# Nanobody design against the molybdopterin synthase sulfur carrier subunit

The target is the molybdopterin synthase sulfur carrier subunit from Chloroflexota.

Target sequence: MAIVFVPYALRKYCEDKNIVEISGKTLGELIDNLESRYPGTKAHLLEEGSIKPGVAAVVNHTTTRKGLLEKIDDDSEIHFINAVSGGSI

Starting nanobody, numbered sequentially along its chain: QVQLQESGGGLVQAGGSLRLSCAASGSTSGINAMGWYRQAPGKQRELVAVIYDGGIYYADSVKGRFTISRDNAKNTVYLQMDSLRPEDTAVYYCNAKKMDGGLHFYWGQGTQVTVSS

Structure prediction before any mutation:
């Protein structure tokens, strides 16, 4: 299971939790599983099959270079940052 | 521009306790989360605990035995480690997450914890 740090904008979709555990072998699979567990989340992260231009994904302390193909391991840490809104967590 | 200094590591017998401290200095405004990671010989670094606005996270392997706390006035985070096991032997690293125009990560140099059976 990977550890997803829930940004403020998504908390209402995640039962007001700050951290959730989600499975997935890639960032894309993880976001699909996040949507299945917490409906409404994917629409804030993806646009037309890719990460929204105003969103950055950080996997294990590094902004992803492979986007949705980024490999996810157990205990991976995932942050989604809304770069347009000044980056509050 | 954030410096992290760990302390409190050492040698302890199984079942014993240690308290780790991590003091943040430098440009500490905007630190949103602090936590502890550990790396045993031949293993990858793993998350132990994180404290942030709105909550605390513990790895399953340490729940009920370790307690993270923070003194915001001193920019210091603590890890109280109780009921220590030989499997807890590792270098323990402090980490700070800072939001300042982007998400930034800072690491301490680590402190050795050795638990003898």

All structures and binding outcomes here are computed predictions, and none was measured in an experiment.

## CDR1 and the CDR2 contact with target Ile3

Trial 1 makes p.Ser29Phe in CDR1, and predicted binding is essentially unchanged. Neither the small serine nor the aromatic ring keeps in contact with the target, so the added hydrophobic surface probably has nothing to bury against. The starting design remains the reference, meaning the best design so far, on which each trial is built and against which it is judged.

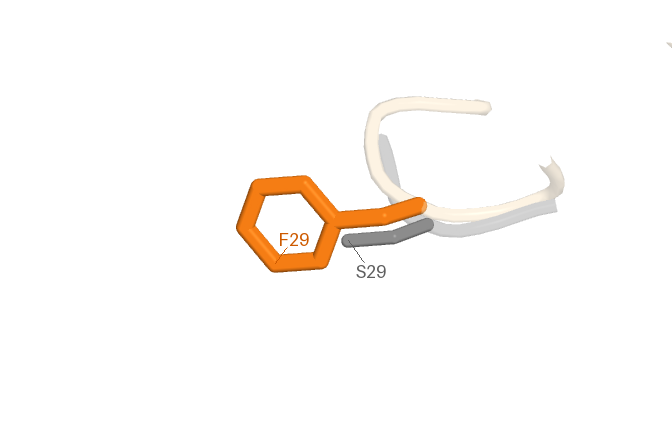
The p.Ser29Phe site, with the old binder laid onto the new pose, shows the old side chain in gray and the new in orange, while target residues, blue in close-ups, are too distant to appear. These views use one predicted model apiece and draw its polar contacts as dashes; the text follows the consensus of the predictions, so the two can differ.

Trial 2, p.Tyr57Asn in CDR2, weakens predicted binding. The tyrosine lies against Ile3 on a target strand, whereas the variant cannot be placed reliably on the target. A short, polar asparagine is probably a poor cover for that hydrophobic side chain.

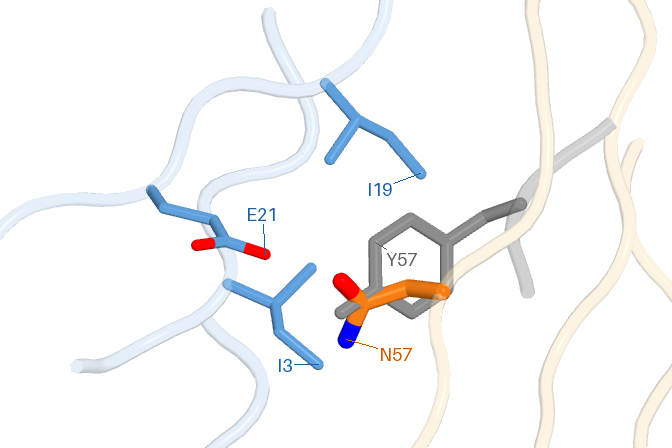
Binder p.Tyr57Asn is shown with target Ile3, Ile19 and Glu21.

## The surfaces around target His61 and Asn18

Trial 3 combines p.Asp53Ala + p.Asn95Asp + p.Phe105Trp, and predicted binding is much weaker. In the reference, CDR3 Phe105 rests on target Val58 and His61, while CDR2 Asp53 and CDR3 Asn95 only graze target Asn18 and His61, respectively. The variant has no dependable binding geometry. Tryptophan may be too bulky here, but its effect cannot be separated from the charge changes.

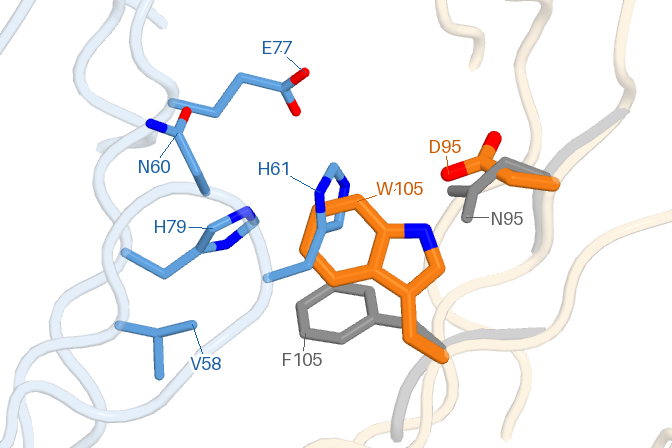
Binder p.Phe105Trp + p.Asn95Asp is laid onto the earlier pose beside target Val58, His61, Glu77 and His79.

With p.Tyr52Phe in CDR2, trial 4 leaves predicted binding about level. The ring keeps the tyrosine's contacts with target Asn18 and Ile19 and also reaches Phe5 as the binder shifts. The hydroxyl seems dispensable in this setting, but removing it brings no benefit, and Tyr52 stays.

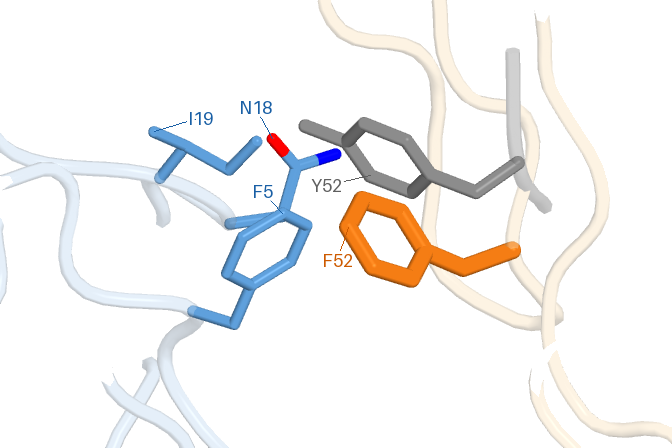
Target Phe5, Asn18 and Ile19 appear around binder p.Tyr52Phe.

Trial 5 introduces p.Asn32Arg + p.Met99Lys + p.Phe105Tyr and gives far weaker predicted binding. Beforehand, CDR1 Asn32 has no lasting partner, CDR3 Met99 brushes target Ile81, and binder Phe105 covers target Val58 and His61. Afterwards, the binder's placement is uncertain. Adding a charge and a hydroxyl near hydrophobic strand residues could be costly, though no single mutation can be blamed.

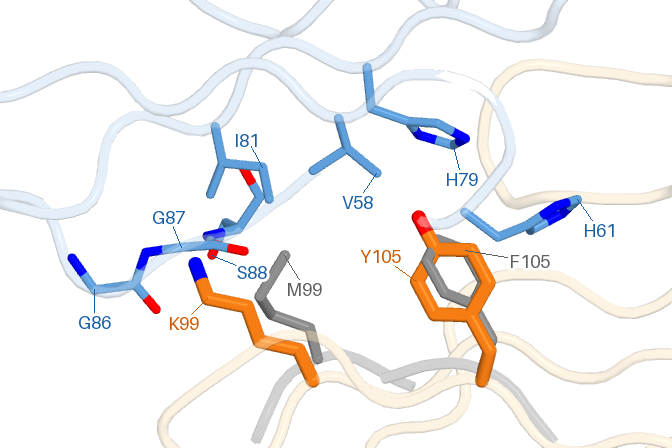
Binder p.Phe105Tyr + p.Met99Lys is overlaid on the earlier pose near target Val58, His61, His79 and Ile81.

In trial 6, p.Gly54Glu + p.Asn95Lys + p.Leu103Ile sharply weakens predicted binding. Binder Gly54 and Asn95 make only glancing contact with target Asn18 and His61, respectively, while CDR3 Leu103 sits against target His79 and Ile81. No trustworthy complex emerges for the variant. Either the long charged side chains at the margins or the different branching of isoleucine might spoil the fit.

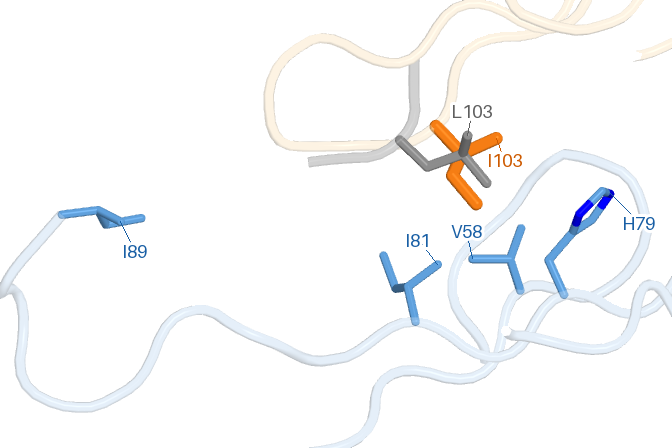
Binder p.Leu103Ile is drawn with target Val58, His79, Ile81 and Ile89.

Trial 7 applies p.Tyr52Ser + p.Gly54Pro + p.Lys97Arg + p.Phe105Pro, and predicted binding is again much weaker. The mutations remove the rings facing target Ile19 and Val58, and replace the CDR3 lysine that forms a salt bridge with target Glu77 and leans on His79. Arginine keeps the charge, but without a reliable pose the bridge's fate is unknown. The prolines may also distort the binder's backbone.

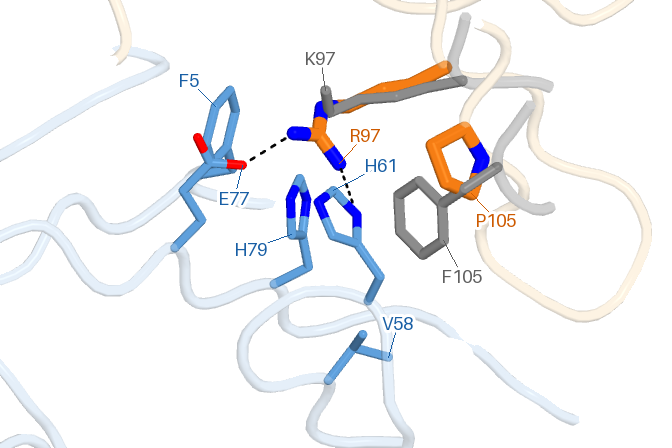
Target Phe5, Val58, His61, Glu77 and His79 accompany binder p.Lys97Arg + p.Phe105Pro.

For trial 8, p.Val50Leu + p.Asp53Gln + p.Leu103Tyr + p.Phe105Leu, predicted binding is weaker. CDR2 Val50 originally meets target Phe5, and binder Leu103 and Phe105 together cover target Val58, His61, His79 and Ile81. Larger residues at 50 and 103 might crowd these contacts, but the variant's position is too uncertain to tell. The starting design is still the reference.

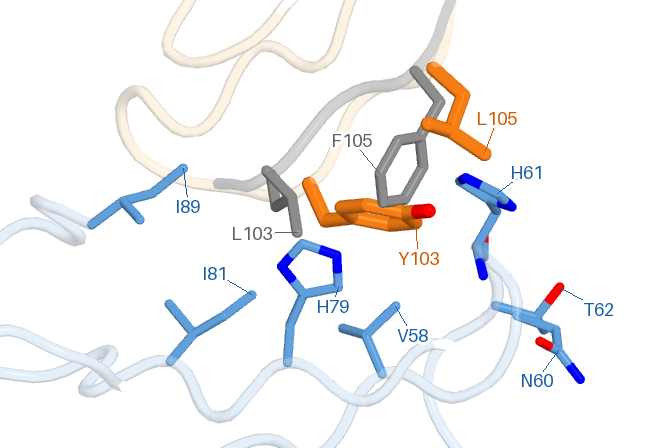
Binder p.Leu103Tyr + p.Phe105Leu is superimposed on the earlier pose with target Val58, His61, His79 and Ile81.

## The target's N-terminal strands and C-terminal tail

Trial 9 brings together p.Ser29Phe + p.Asp53Glu + p.Tyr57Arg, and predicted binding is stronger. Binder Arg57 keeps the contact with target Ile3, adds salt bridges to Glu21 and Asp75, and hydrogen-bonds to the backbone of Met1. Its long aliphatic stem and charged tip plausibly suit a hydrophobic spot bordered by acids.

Binder Glu53 makes a backbone hydrogen bond to target Asn18, which the aspartate only skimmed, and binder Lys97 gains a hydrogen bond to target His61. Binder Phe29 still has no steady partner. Although the arginine changes the contacts most, its contribution is not isolated. All three mutations enter the reference.

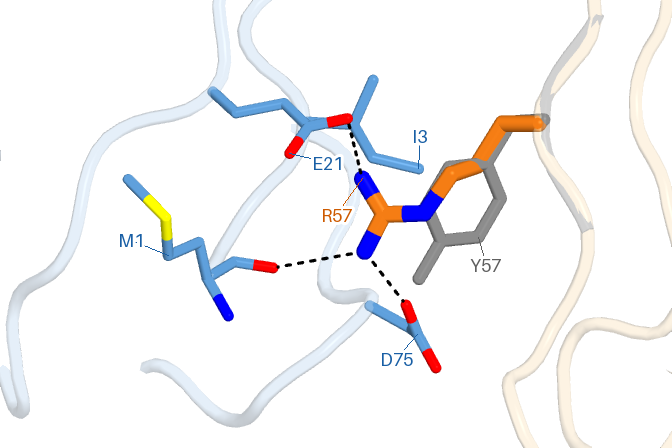
Binder p.Tyr57Arg appears with target Met1, Ile3, Glu21 and Asp75, with the old binder laid onto the new pose.

Trial 10, p.His104Tyr in CDR3, makes no appreciable difference to predicted binding. The histidine's faint contact with target Ile89 disappears, while binder Leu103 gains a main-chain hydrogen bond with target Ser88. Such exchanges along the target's tail may be worth little, and the mutation is not kept.

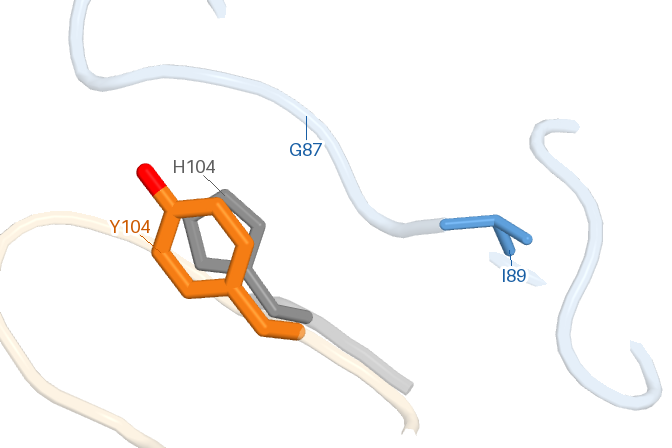
Binder p.His104Tyr is shown near target Gly87 and Ile89.

In trial 11, p.Tyr52Val makes predicted binding much stronger. The reference tyrosine contacts target Ile19, whereas valine meets both Phe5 and Ile19. Binder Arg57 also settles against target Glu21. A compact hydrophobic side chain may let this version of CDR2 sit more snugly on the strands. Reaching Phe5 is unlikely to be the whole explanation, since phenylalanine does so in trial 4 without a gain. Val52 is carried forward.

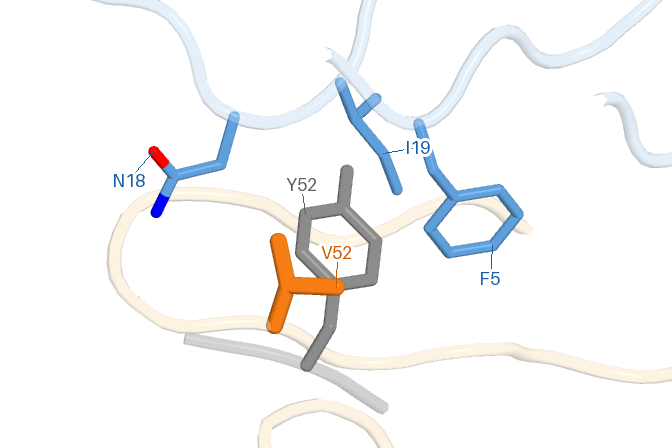
Target Phe5, Asn18 and Ile19 are drawn beside binder p.Tyr52Val.

After p.Gly101Lys in CDR3, trial 12 shows about the same predicted binding. The glycine's main-chain hydrogen bond with target Gly86 is lost, and lysine finds no stable partner. That bond to the tail therefore appears to contribute little. The reference keeps glycine.

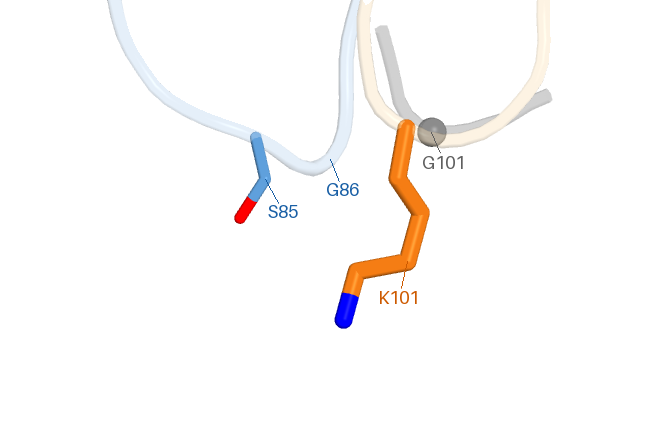
Binder p.Gly101Lys appears alongside target Ser85 and Gly86.

Trial 13 makes p.Val52Tyr + p.Gly55Ala + p.Arg57Tyr + p.Phe105Val, which strengthens predicted binding. The binder shifts, and its restored Tyr52 now lies against target Phe5, Asn18 and Ile19. It hydrogen-bonds to the target's Val6 backbone and helical Arg11, and through its own backbone to Asn18. CDR2 Ala55 meets target Asn18 and Ile19, where glycine had no steady contact. Binder Tyr57 gives up the arginine's salt bridges but spans target Ile3, Ile19 and Glu21. In CDR3, Val105 retains only target His61, letting go of Val58 and His79.

Elsewhere, binder Glu53 gains a salt bridge to target Arg11, framework Tyr37 hydrogen-bonds to target His61, and framework Leu47 moves from target Asp75 to Glu77. Binder Lys97 loses its contact with target Phe5 and its hydrogen bond to His61. Since this set undoes the favorable mutation of trial 11, the best residue at 52 probably depends on its neighbors and the pose. The four mutations enter the reference together, with none individually credited.

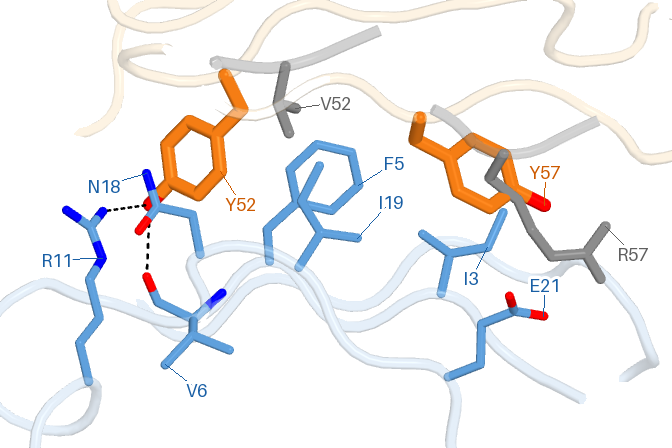
Binder p.Val52Tyr + p.Arg57Tyr is shown with target Ile3, Phe5, Val6, Arg11, Asn18, Ile19 and Glu21.

## CDR3 along target His79 to Gly86

With p.Val50Thr + p.Tyr57Phe + p.Asp100Glu + p.Gly102Val, trial 14 yields weaker predicted binding. Binder Thr50 and Phe57 keep their predecessors' partners, so the visible losses lie in CDR3. Its Glu100 fails to reproduce the aspartate's hydrogen bonds to target Ser85 and the Gly86 backbone. Binder Val102 trades the glycine's main-chain bond with target Asn82 for a slight touch on Ile81. The loop may need glycine's flexibility and aspartate's shorter reach, although the CDR2 mutations could also contribute.

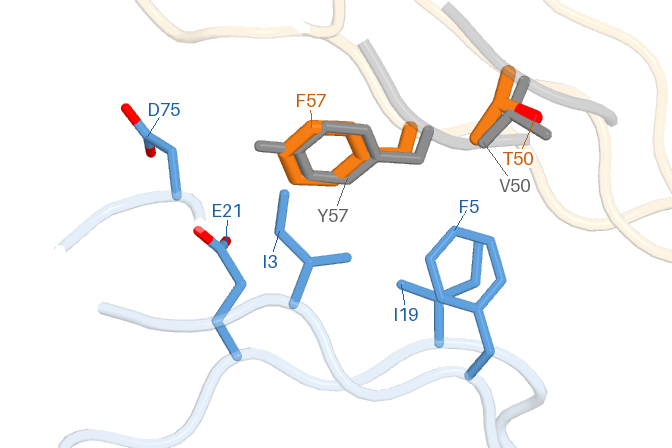
Target Ile3, Phe5, Ile19, Glu21 and Asp75 appear with binder p.Tyr57Phe + p.Val50Thr.

Trial 15, p.Tyr57Asn + p.Gly101Ala + p.Leu103Phe, greatly weakens predicted binding. Binder Asn57 touches target Ile19 and hydrogen-bonds to Glu21 but no longer reaches Ile3. Binder Ala101 loses the main-chain bond with target Asn82, while Phe103 keeps the leucine's partners, target Val58, His61, His79 and Ile81. Binder Leu47, Lys97 and Met99 also come away from target Glu77, His61 and Ile81, respectively. Trial 2 makes the asparagine a plausible contributor, but the loosening extends across the interface.

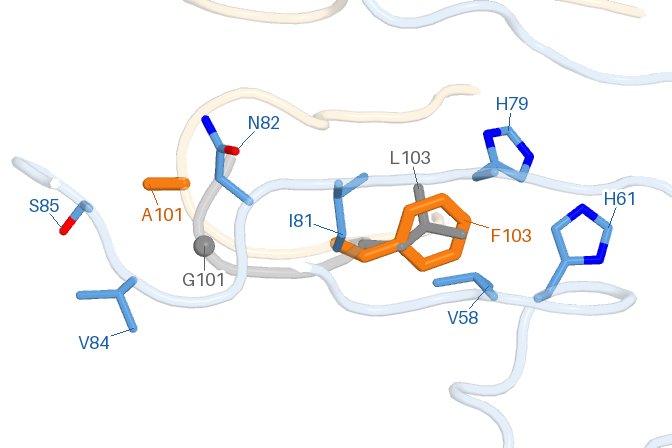
Binder p.Leu103Phe + p.Gly101Ala is drawn with target Val58, His61, His79, Ile81 and Asn82.

Trial 16 tests p.Leu103Met alone, and predicted binding holds roughly steady. Methionine still covers target Val58, His79 and Ile81, though not His61. Target His61 also loses its hydrogen bond with binder Tyr37 and its contact with binder Lys97, and the backbone bond from binder Tyr52 to target Asn18 disappears. A flexible hydrophobic chain seems adequate here, but the contacts do not explain why these losses cost so little. Leu103 stays.

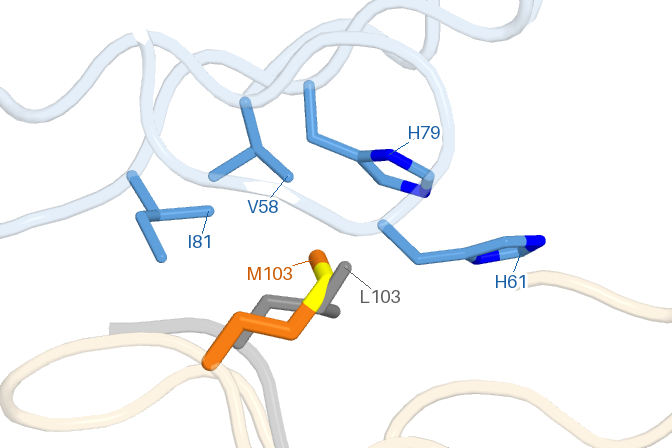
Target Val58, His61, His79 and Ile81 are shown around binder p.Leu103Met.

In trial 17, p.Ile56Gly + p.Lys97Phe + p.Leu103Glu + p.Val105Ile leaves predicted binding far weaker. In the reference, CDR2 Ile56 only grazes target Ile19, and binder Val105 rests on target His61. The variant cannot be positioned with confidence. Likely liabilities are the removal of the lysine that pairs with target Glu77 and the arrival of a carboxylate where leucine covered target Val58 and Ile81, though neither is tested alone.

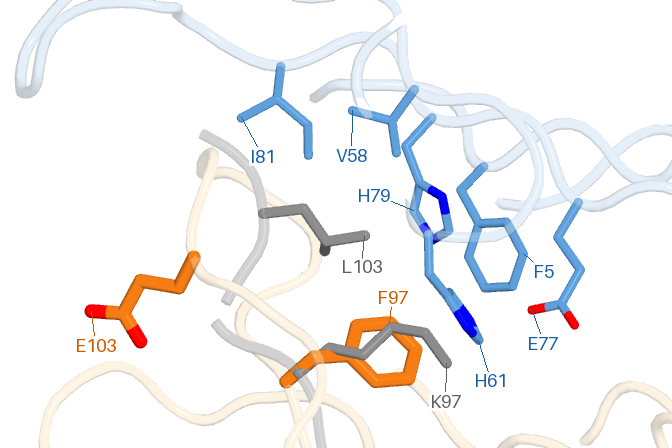
Binder p.Leu103Glu + p.Lys97Phe is laid onto the earlier pose beside target Val58, His61, Glu77, His79 and Ile81.

## CDR2 around target Asn18 and Ile19

Trial 18 makes p.Ala55Met, and predicted binding weakens. Methionine keeps the alanine's contact with target Asn18 but loses Ile19. Binder Asp100 gains a hydrogen bond to target Asn82, yet framework Tyr37 loses its bond to target His61, and framework Leu47 leaves target Glu77. The longer side chain probably disturbs how the whole binder sits.

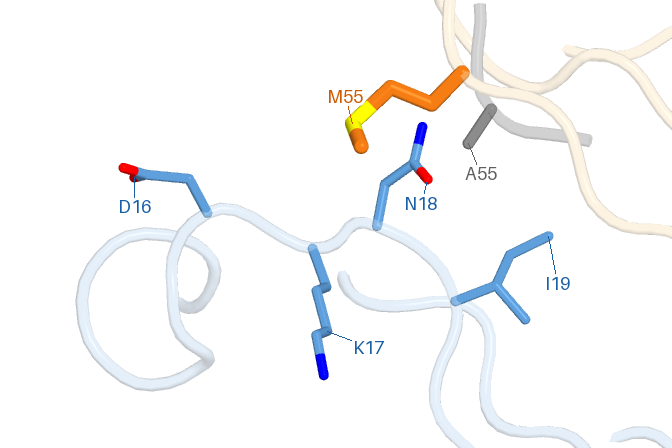
Binder p.Ala55Met appears with target Asp16, Lys17, Asn18 and Ile19.

For trial 19, p.Tyr52Pro + p.Tyr57Leu + p.Lys97Thr + p.Gly102Ser, predicted binding is much weaker. The set removes both CDR2 rings from the target's Ile3, Phe5 and Ile19 surface, takes away the charge paired with target Glu77, and replaces the glycine bonded to target Asn82. No credible pose results, so the loss cannot be apportioned, and the reference is unchanged.

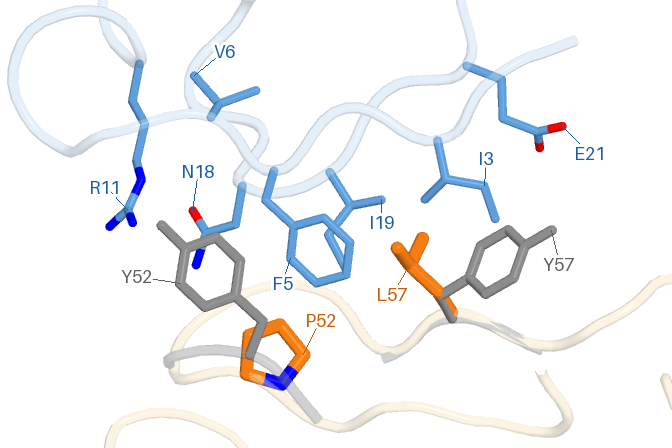
Binder p.Tyr52Pro + p.Tyr57Leu is overlaid on the earlier pose with target Ile3, Phe5, Arg11, Asn18, Ile19 and Glu21.

## The whole interface

The best design is the one from trial 13, with a confidently modelled interface and much stronger predicted binding than the start. Its net mutations are p.Ser29Phe + p.Asp53Glu + p.Gly55Ala + p.Phe105Val, of which the first is probably a passenger.

Final nanobody: QVQLQESGGGLVQAGGSLRLSCAASGSTFGINAMGWYRQAPGKQRELVAVIYEGAIYYADSVKGRFTISRDNAKNTVYLQMDSLRPEDTAVYYCNAKKMDGGLHVYWGQGTQVTVSS

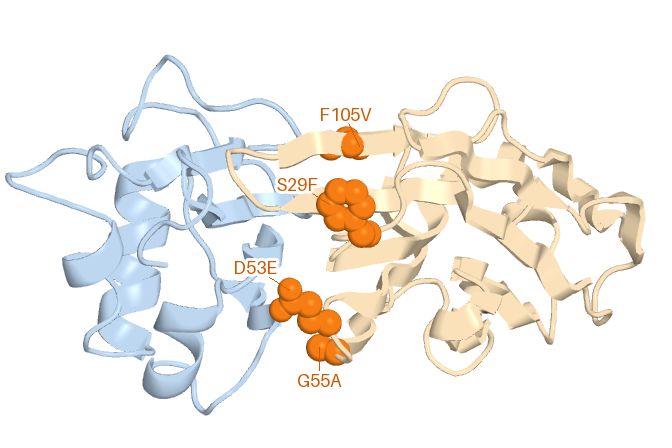
The final complex shows the target in pale blue and the binder in pale orange, with side chains that differ from the start as orange spheres.

The predictions favor a CDR2 that covers target Ile3, Phe5 and Ile19 with hydrophobic surface and pairs with the polar residues around them. In the best design, this means valine at 50, tyrosines at 52 and 57, a small alanine at 55, and a glutamate at 53 that reaches target Arg11. Binder Val52 with Arg57 is another favorable arrangement, so these positions are best considered together.

In CDR3, the predictions favor Lys97 opposite target Glu77, and leucine or methionine at 103 over target Val58, His79 and Ile81. Binder Asp100 bonds to the target's tail, and the glycines at 101 and 102 bond to the backbone of target Asn82. A modest hydrophobic residue at 105 suffices in the final pose, where framework Tyr37, Leu47 and Trp107 complete the contacts around target His61 and Glu77.

The clearest things to avoid in the binder are asparagine at 57 and methionine at 55, each of which weakens predicted binding alone. Combined mutations argue more tentatively against replacing Lys97, putting charge at 103, adding prolines to the contacting loops, or enlarging the CDR3 glycines once they engage target Asn82.